A binder for this site on a DUF6156 family protein from Derxia faces a mixed chemical problem: a loop exposes backbone groups that can take hydrogen bonds, while the strands beside it present hydrophobic side chains bordered by charges. Every structure and binding effect here comes from computational prediction, not from measurement.

Target sequence: MTVTTDTPVLRHFVTYTGVKLPLKLLDEVPESGLSNRNTFFRGWFDAEERVVKIEKSVYGEVELRHSYDYHPNGRVAKAVIELADEQTTVMTFDEDGGLLSSETSETDED

Starting binder: SAKKYFKKIVYVLKKNGVSKEELAEIAKELEEKGKNYEKYAKLFEKLHQIVKKKGDEDGLDVIFKVYIKSGLNEKFAKAFIKYLKEEIKKLQ

Structure prediction before any mutation:
């Protein structure tokens, strides 16, 4: 059985830096290094090693989720940012990184 | 309504005891030429790095959350820059 190149590769990280999209994950750890961590990040990477999905796990709950689609040139074309129980923001970008649209839908909690 | 997000950023800066040198760096970023949303993004990168050096992980998430909620909107960025300039004077 072979895993196709269309299947994203899951990696784990301790933290992130900056506010740019896609989010820059830092301090990669093996899955065995998670047993003592209440907070960590999951990142799924495509065959070109671009992150397509991110989850922040806090005490076993996903508090933040990112999803990314890319232009052929490798720049982000669409980002979906989900803040659990608060909002979802969908952003689209042109090939030069310019913001084309941003739409936010909020949950009833705030 | 946007003012509540502006206040959260100022609260994080106060909570972390941001130095006069760091406040001056933030003020310098606010005066740079260019599109407001580009200045806004550079500013939030700076804010994030300052707070990261202080070790306030909850503060980092507040910064990221406000950044995303703004939708990188030019009008929101302009209002935030103006608000932050006034608040930095009070912090110094």
């Amino acid at each position: 059985m072979t895993v196709t190149t269309d299947t994203p590769v899951l990696r784990h990280f301790v933290t992130y830096t900056g506010v740019k999209l896609p989010l820059k994950l830092l301090d990669e750890v093996p899955e065995s290094g998670l047993s003592n961590r209440n907070t960590f990040f999951r990142g799924w990477f495509d065959a070109e090693e671009r992150v397509v999905k991110i989850e922040k796990s806090v005490y076993g709950e996903v508090e933040l989720r990112h999803s990314y689609d890319y232009h052929p040139n490798g720049r982000v074309a669409k980002a979906v940012i989900e803040l659990a129980d608060e909002q979802t923001t969908v952003m689209t970008f042109d090939e030069d990184g310019g913001l084309l649209s941003s739409e936010t839908s909020e949950t009833d909690e705030d | 309504s946007a003012k509540k997000y502006f206040k959260k950023i100022v609260y994080v800066l106060k909570k972390n005891g941001v130095s006069k040198e760091e406040l001056a760096e933030i003020a310098k970023e606010l005066e740079e030429k260019g599109k407001n949303y580009e200045k806004y993004a550079k500013l939030f990168e700076k804010l994030h790095q300052i707070v990261k050096k202080k070790g306030d992980e909850d503060g980092l998430d507040v910064i990221f959350k406000v950044y995303i909620k703004s939708g990188l909107n030019e009008k929101f960025a302009k209002a935030f820059i103006k608000y932050l300039k006034e608040e930095i004077k009070k912090l110094q």

Each design modifies the incumbent, the best binder so far. Replaced residues always belong to the binder, and the partners they contact belong to the target.

## Design 1

Problem: E57 grazes target T15, D61 hydrogen-bonds to Y16 and pairs with K56, K65 rests on L83, and K69 hydrogen-bonds to Q87. What does E57→Q + D61→A + K65→R + K69→S do?

Solution: It is predicted to destabilize the complex greatly, leaving no reliable pose. Losing the D61 carboxylate, which serves two partners, is a plausible cause, though four replacements share the blame.

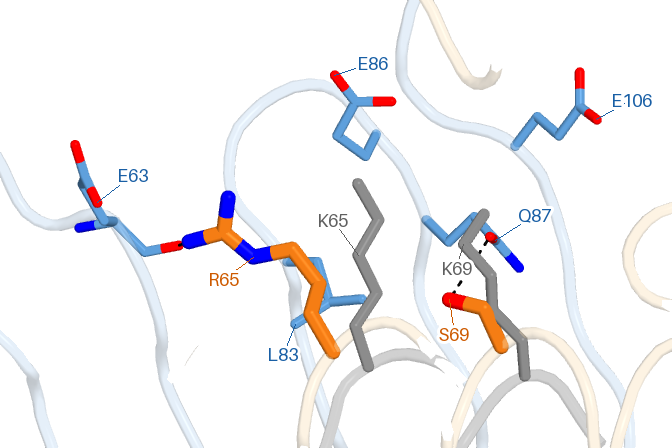
K65→R + K69→S near target L83, E86 and Q87, with old side chains gray, new ones orange and target residues blue. The close-ups each come from a single predicted structure, whose polar contacts are dashed; the text counts only contacts that most of the models share.

## Design 2

Problem: E45 lies along target G18, V19 and K20, hydrogen-bonding to the backbone of the last two. How does E45→D fare?

Solution: It is predicted to be tolerated, without gain, so the incumbent stays. D45 keeps the V19 bond and binder H48 gains one to target Y16, perhaps offsetting the shorter reach.

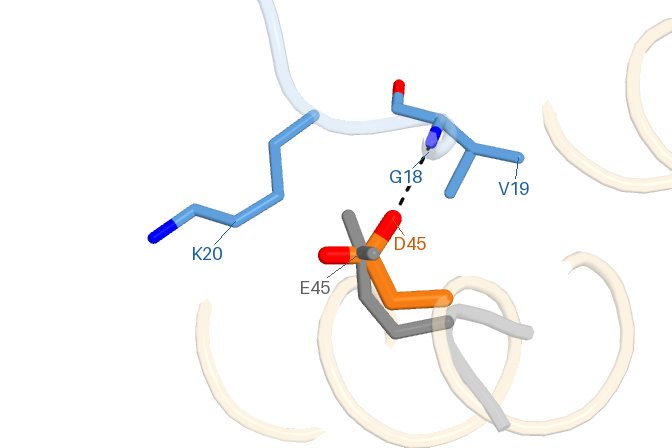
E45→D beside target G18, V19 and K20.

## Design 3

Problem: E45 holds the target loop, E57 and I63 graze T15 and V19 respectively, and K65 contacts L83. What follows from E45→K + E57→Q + I63→L + K65→R?

Solution: The predicted effect is strongly negative, and the binder cannot be placed with confidence. Lysine at 45 cannot accept backbone hydrogen bonds and may repel target K20, but its effect is not isolated.

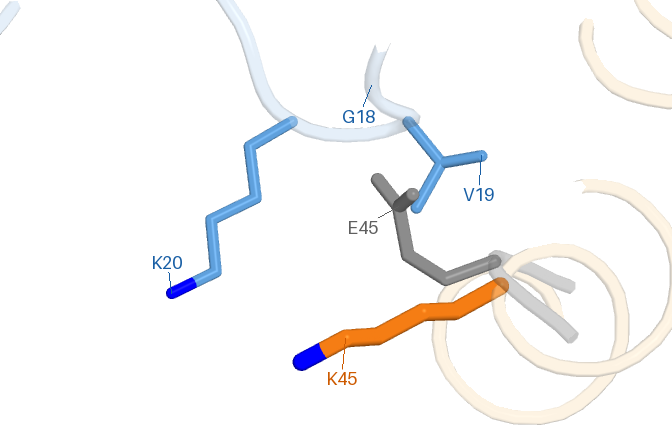
E45→K beside target G18, V19 and K20.

## Design 4

Problem: F64 sits among target V19, L21, L23, L64 and H66, while K69 bonds to Q87. What happens with F64→N + K69→M?

Solution: The pair is computed to be highly unfavorable. No dependable pose emerges, but a small polar amide probably cannot fill the largely hydrophobic pocket as a phenyl ring does.

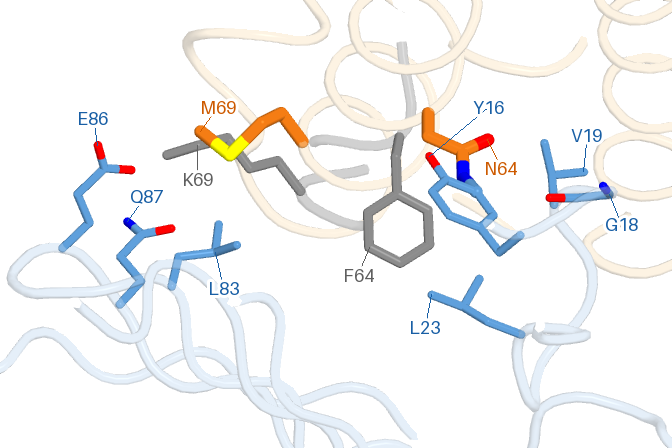
F64→N + K69→M near target V19, L23, L83 and Q87.

## Design 5

Problem: K42 has no steady partner, E45 holds the target loop, Y67 leans on V19, and K69 bonds to Q87. What does K42→D + E45→D + Y67→F + K69→L do?

Solution: It is predicted to strengthen binding, and all four replacements enter the incumbent. D42 forms a salt bridge with target K20, D45 and F67 stay on V19, and L69 only brushes Q87 and T104. The new charge pair may explain the gain, since E45→D alone is neutral, but the others could contribute.

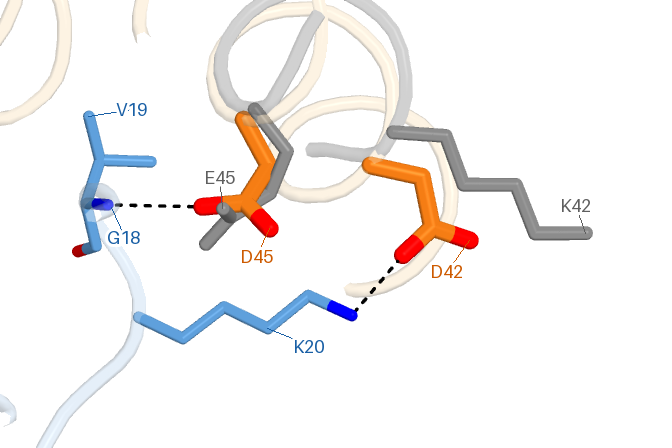
K42→D + E45→D beside target G18, V19 and K20.

## Design 6

Problem: G71, in the loop after the binder's fourth helix, has no steady target contact. What is the effect of G71→A?

Solution: The predicted effect is positive, and A71 is carried forward. It too lacks a steady partner. Elsewhere, binder E38 bonds to the target L99 backbone and binder L60 settles against Y16, while some other packing disappears. Alanine may restrict a flexible backbone; the contacts give no clear explanation.

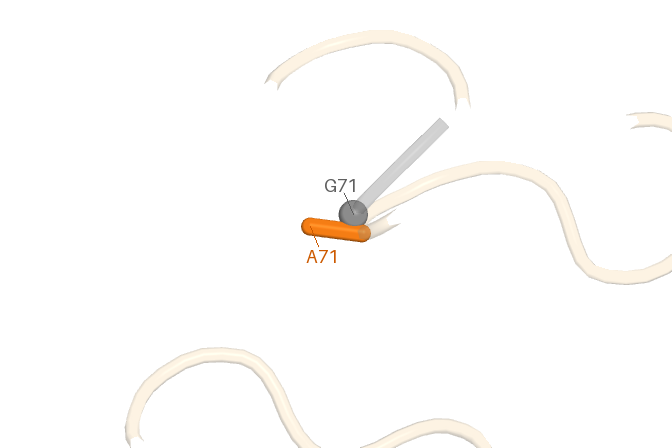
G71→A, with no target residue near enough to draw.

## Design 7

Problem: E57 now bonds to target T15, L60 and D61 engage Y16, D61 also pairs with K56, and L69 brushes Q87. How does E57→S + L60→A + D61→E + L69→Y compare?

Solution: It is predicted to be severely damaging. E61 keeps both partners and Y69 bonds to target E86, but S57 releases T15, A60 scarcely reaches Y16, and binder F64 loses target L21 and L23. The fourth helix may sit less snugly.

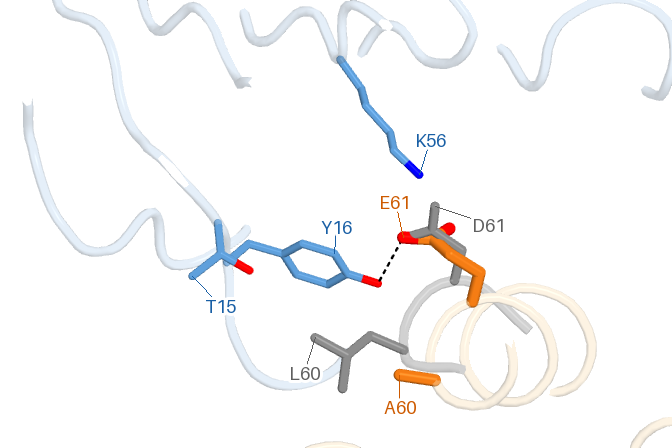
L60→A + D61→E near target T15, Y16 and K56.

## Design 8

Problem: Y5 has no steady partner, D45 engages target V19 and K20, D61 holds Y16 and K56, and L72 contacts M91 and S102. What comes of Y5→K + D45→Y + D61→W + L72→S?

Solution: Binding is predicted to weaken sharply. K5 pairs with target E86 and S72 makes only glancing contacts. Y45 and W61 offer packing in place of polar bonds, and the bridge from D42 to target K20 breaks. Aromatic bulk seems a poor substitute for these carboxylates.

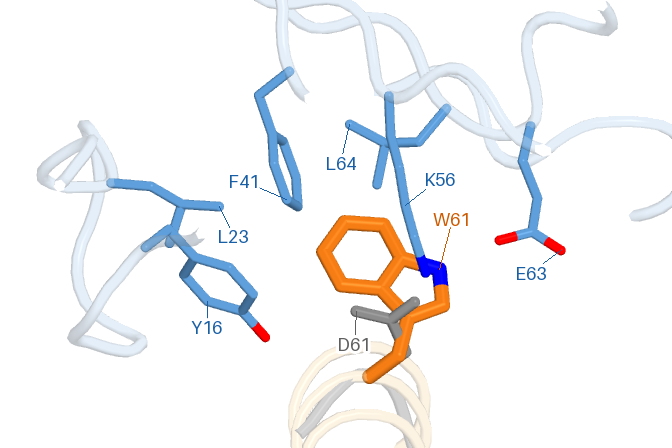
D61→W among target Y16, K56 and L64.

## Design 9

Problem: H48, on the third helix, lies across target Y16 through V19 and hydrogen-bonds to the G18 backbone. What does H48→Y do?

Solution: This single replacement is computed to be very unfavorable. Y48 covers the same residues but bonds to the Y16 backbone instead, while binder F44 and D45 lose packing against V19 and K20 respectively. The larger ring probably disturbs the fit along the loop.

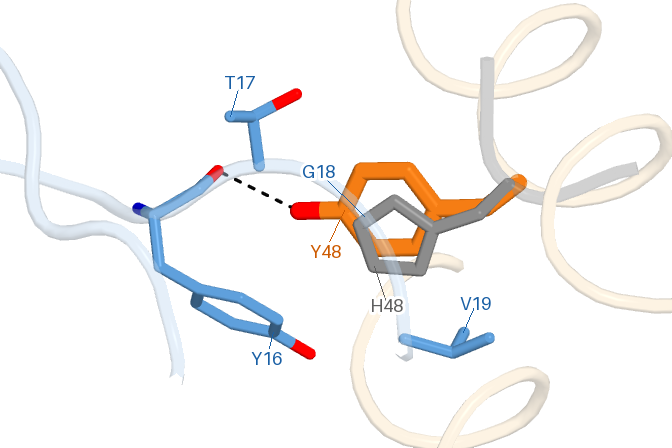
H48→Y against target Y16, T17, G18 and V19.

## Design 10

Problem: Y5 lacks a steady partner, and L60 contacts target Y16 through side chain and backbone. How does Y5→H + L60→F fare?

Solution: The predicted effect is about neutral, and the incumbent stands. H5 bonds to target E109, and F60 preserves both Y16 interactions, suggesting room for a larger side chain.

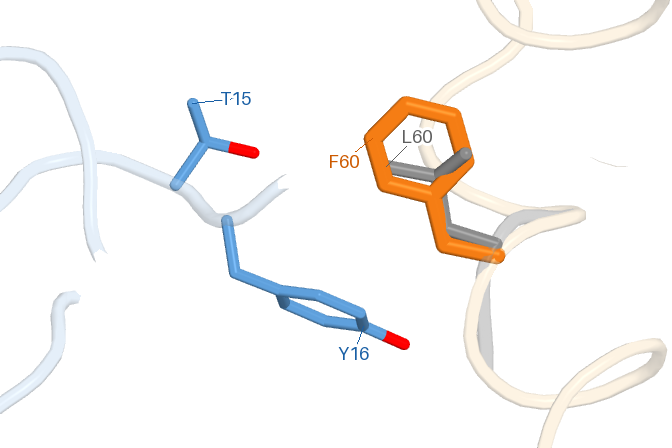
L60→F beside target T15 and Y16.

## Design 11

Problem: D45 and H48 hydrogen-bond to the target backbone at V19 and G18 respectively. What follows from D45→E + H48→F?

Solution: The pair is predicted to destabilize the complex. E45 retains its bond, while F48 covers the loop without bonding to G18. Since the two acids earlier appear interchangeable at 45, losing histidine's polar ring is the likelier cause.

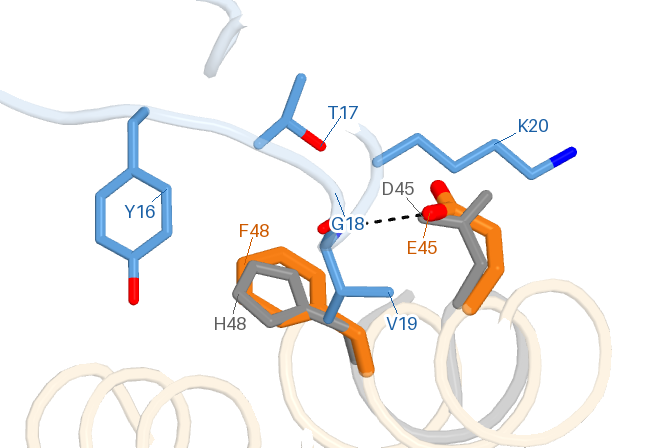
D45→E + H48→F along target Y16 through K20.

## Design 12

Problem: L60 rests against target Y16, and L72 against M91 and S102. What happens with L60→Q + L72→G?

Solution: The pair is predicted to be advantageous and joins the incumbent. Q60 keeps the backbone bond to Y16, and G72 merely skims L99 and S102. Binder Y5, D45 and H48 gain polar links to target Q87, K20 and Y16 respectively, while bonds to T15 and L99 vanish. The binder may settle differently, but neither replacement can be credited alone.

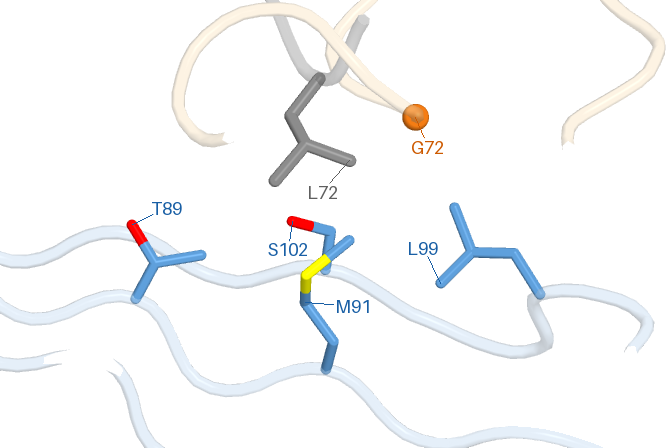
L72→G near target T89, M91, L99 and S102.

## Design 13

Problem: D42 pairs with target K20, Q49 bonds to T17, K65 contacts L83 and pairs with E86, and F67 leans on V19. What does D42→S + Q49→K + K65→R + F67→Y do?

Solution: It is computed to be unfavorable. Y67 stays on V19, R65 switches its salt bridge to target E63, and K49 loses the T17 bond. Both salt bridges to K20 disappear, which may account for part of the decline.

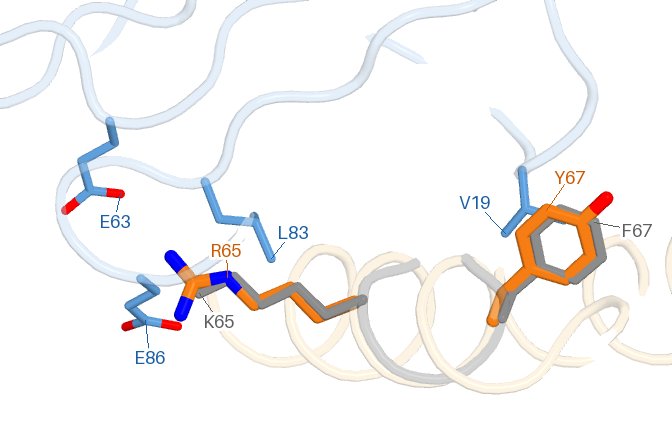
K65→R + F67→Y near target V19, E63, L83 and E86.

## Design 14

Problem: Y37, on the third helix, covers target M91, F93 and L99. How does Y37→R compare?

Solution: It is predicted to weaken binding. R37 keeps F93 and bonds to the G97 backbone but leaves M91 and L99, and binder F64 loses target L64. A ring apparently suits this nonpolar patch better than a flexible, charged chain.

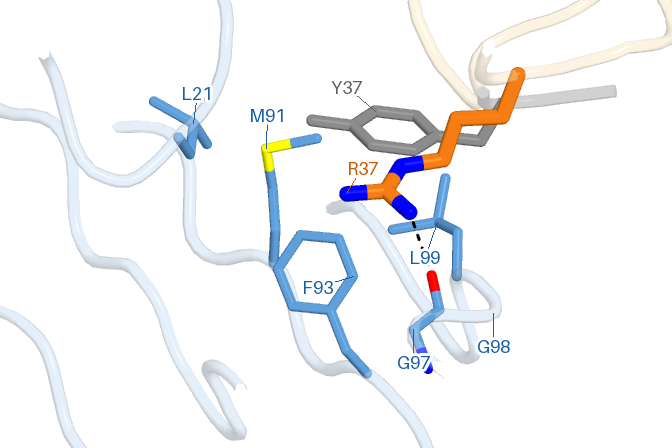
Y37→R near target M91, F93, G97 and L99.

## Design 15

Problem: S1 grazes target E106 and E109, F44 contacts V19, D61 holds Y16 and K56, and K65 engages L83 and E86. What comes of S1→R + F44→Y + D61→G + K65→F?

Solution: The predicted effect is negative. R1 pairs with E106, Y44 keeps V19, and F65 lies against target L64 and L83. These contacts probably cannot repay the loss of the K56 and E86 salt bridges and of hydrogen bonds to Y16.

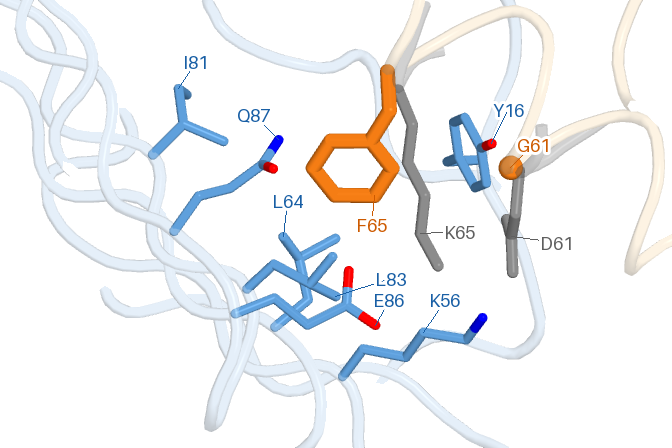
D61→G + K65→F near target Y16, K56, L64, L83 and E86.

## Design 16

Problem: Q60 bonds to target Y16 through its own backbone. What is the effect of Q60→M?

Solution: Predicted binding is essentially unchanged, so Q60 remains. M60 keeps the bond and adds packing against Y16, while binder K52 loses its bond to that residue's backbone. The two effects may cancel.

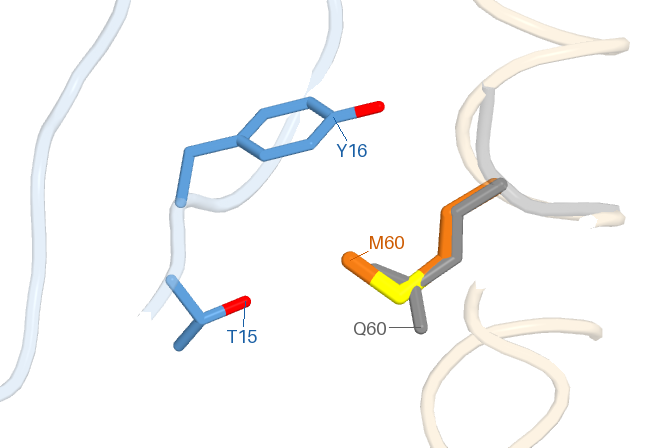
Q60→M beside target T15 and Y16.

## What the target wants

Design 12 is the overall best, carrying K42→D + E45→D + L60→Q + Y67→F + K69→L + G71→A + L72→G. It is computed to be far more favorable than the start, with a confidently predicted interface.

Final binder: SAKKYFKKIVYVLKKNGVSKEELAEIAKELEEKGKNYEKYADLFDKLHQIVKKKGDEDGQDVIFKVFILSAGNEKFAKAFIKYLKEEIKKLQ

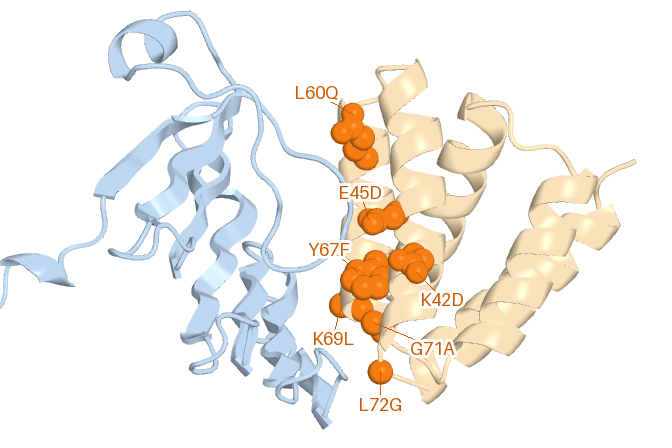
The final complex, with the target pale blue, the binder pale orange and side chains that differ from the start as orange spheres.

Along the target loop, the predictions favor histidine at binder position 48, bonding to the G18 backbone, and acids at 42 and 45 beside K20. They also favor aspartate at 61 for target Y16 and K56, and phenylalanine at 64 in the hydrophobic pocket, although of these five positions only 48 shows a loss from a lone replacement. Binder Y37 covers the M91, F93 and L99 patch, while binder F44, F67 and I68 extend the nonpolar surface. Position 60 accepts several sizeable side chains, and alanine is preferred to glycine at 71. The predictions argue against larger rings at 48, arginine at 37 and, less certainly, a polar residue at 64 or removal of the acids facing the target's lysines.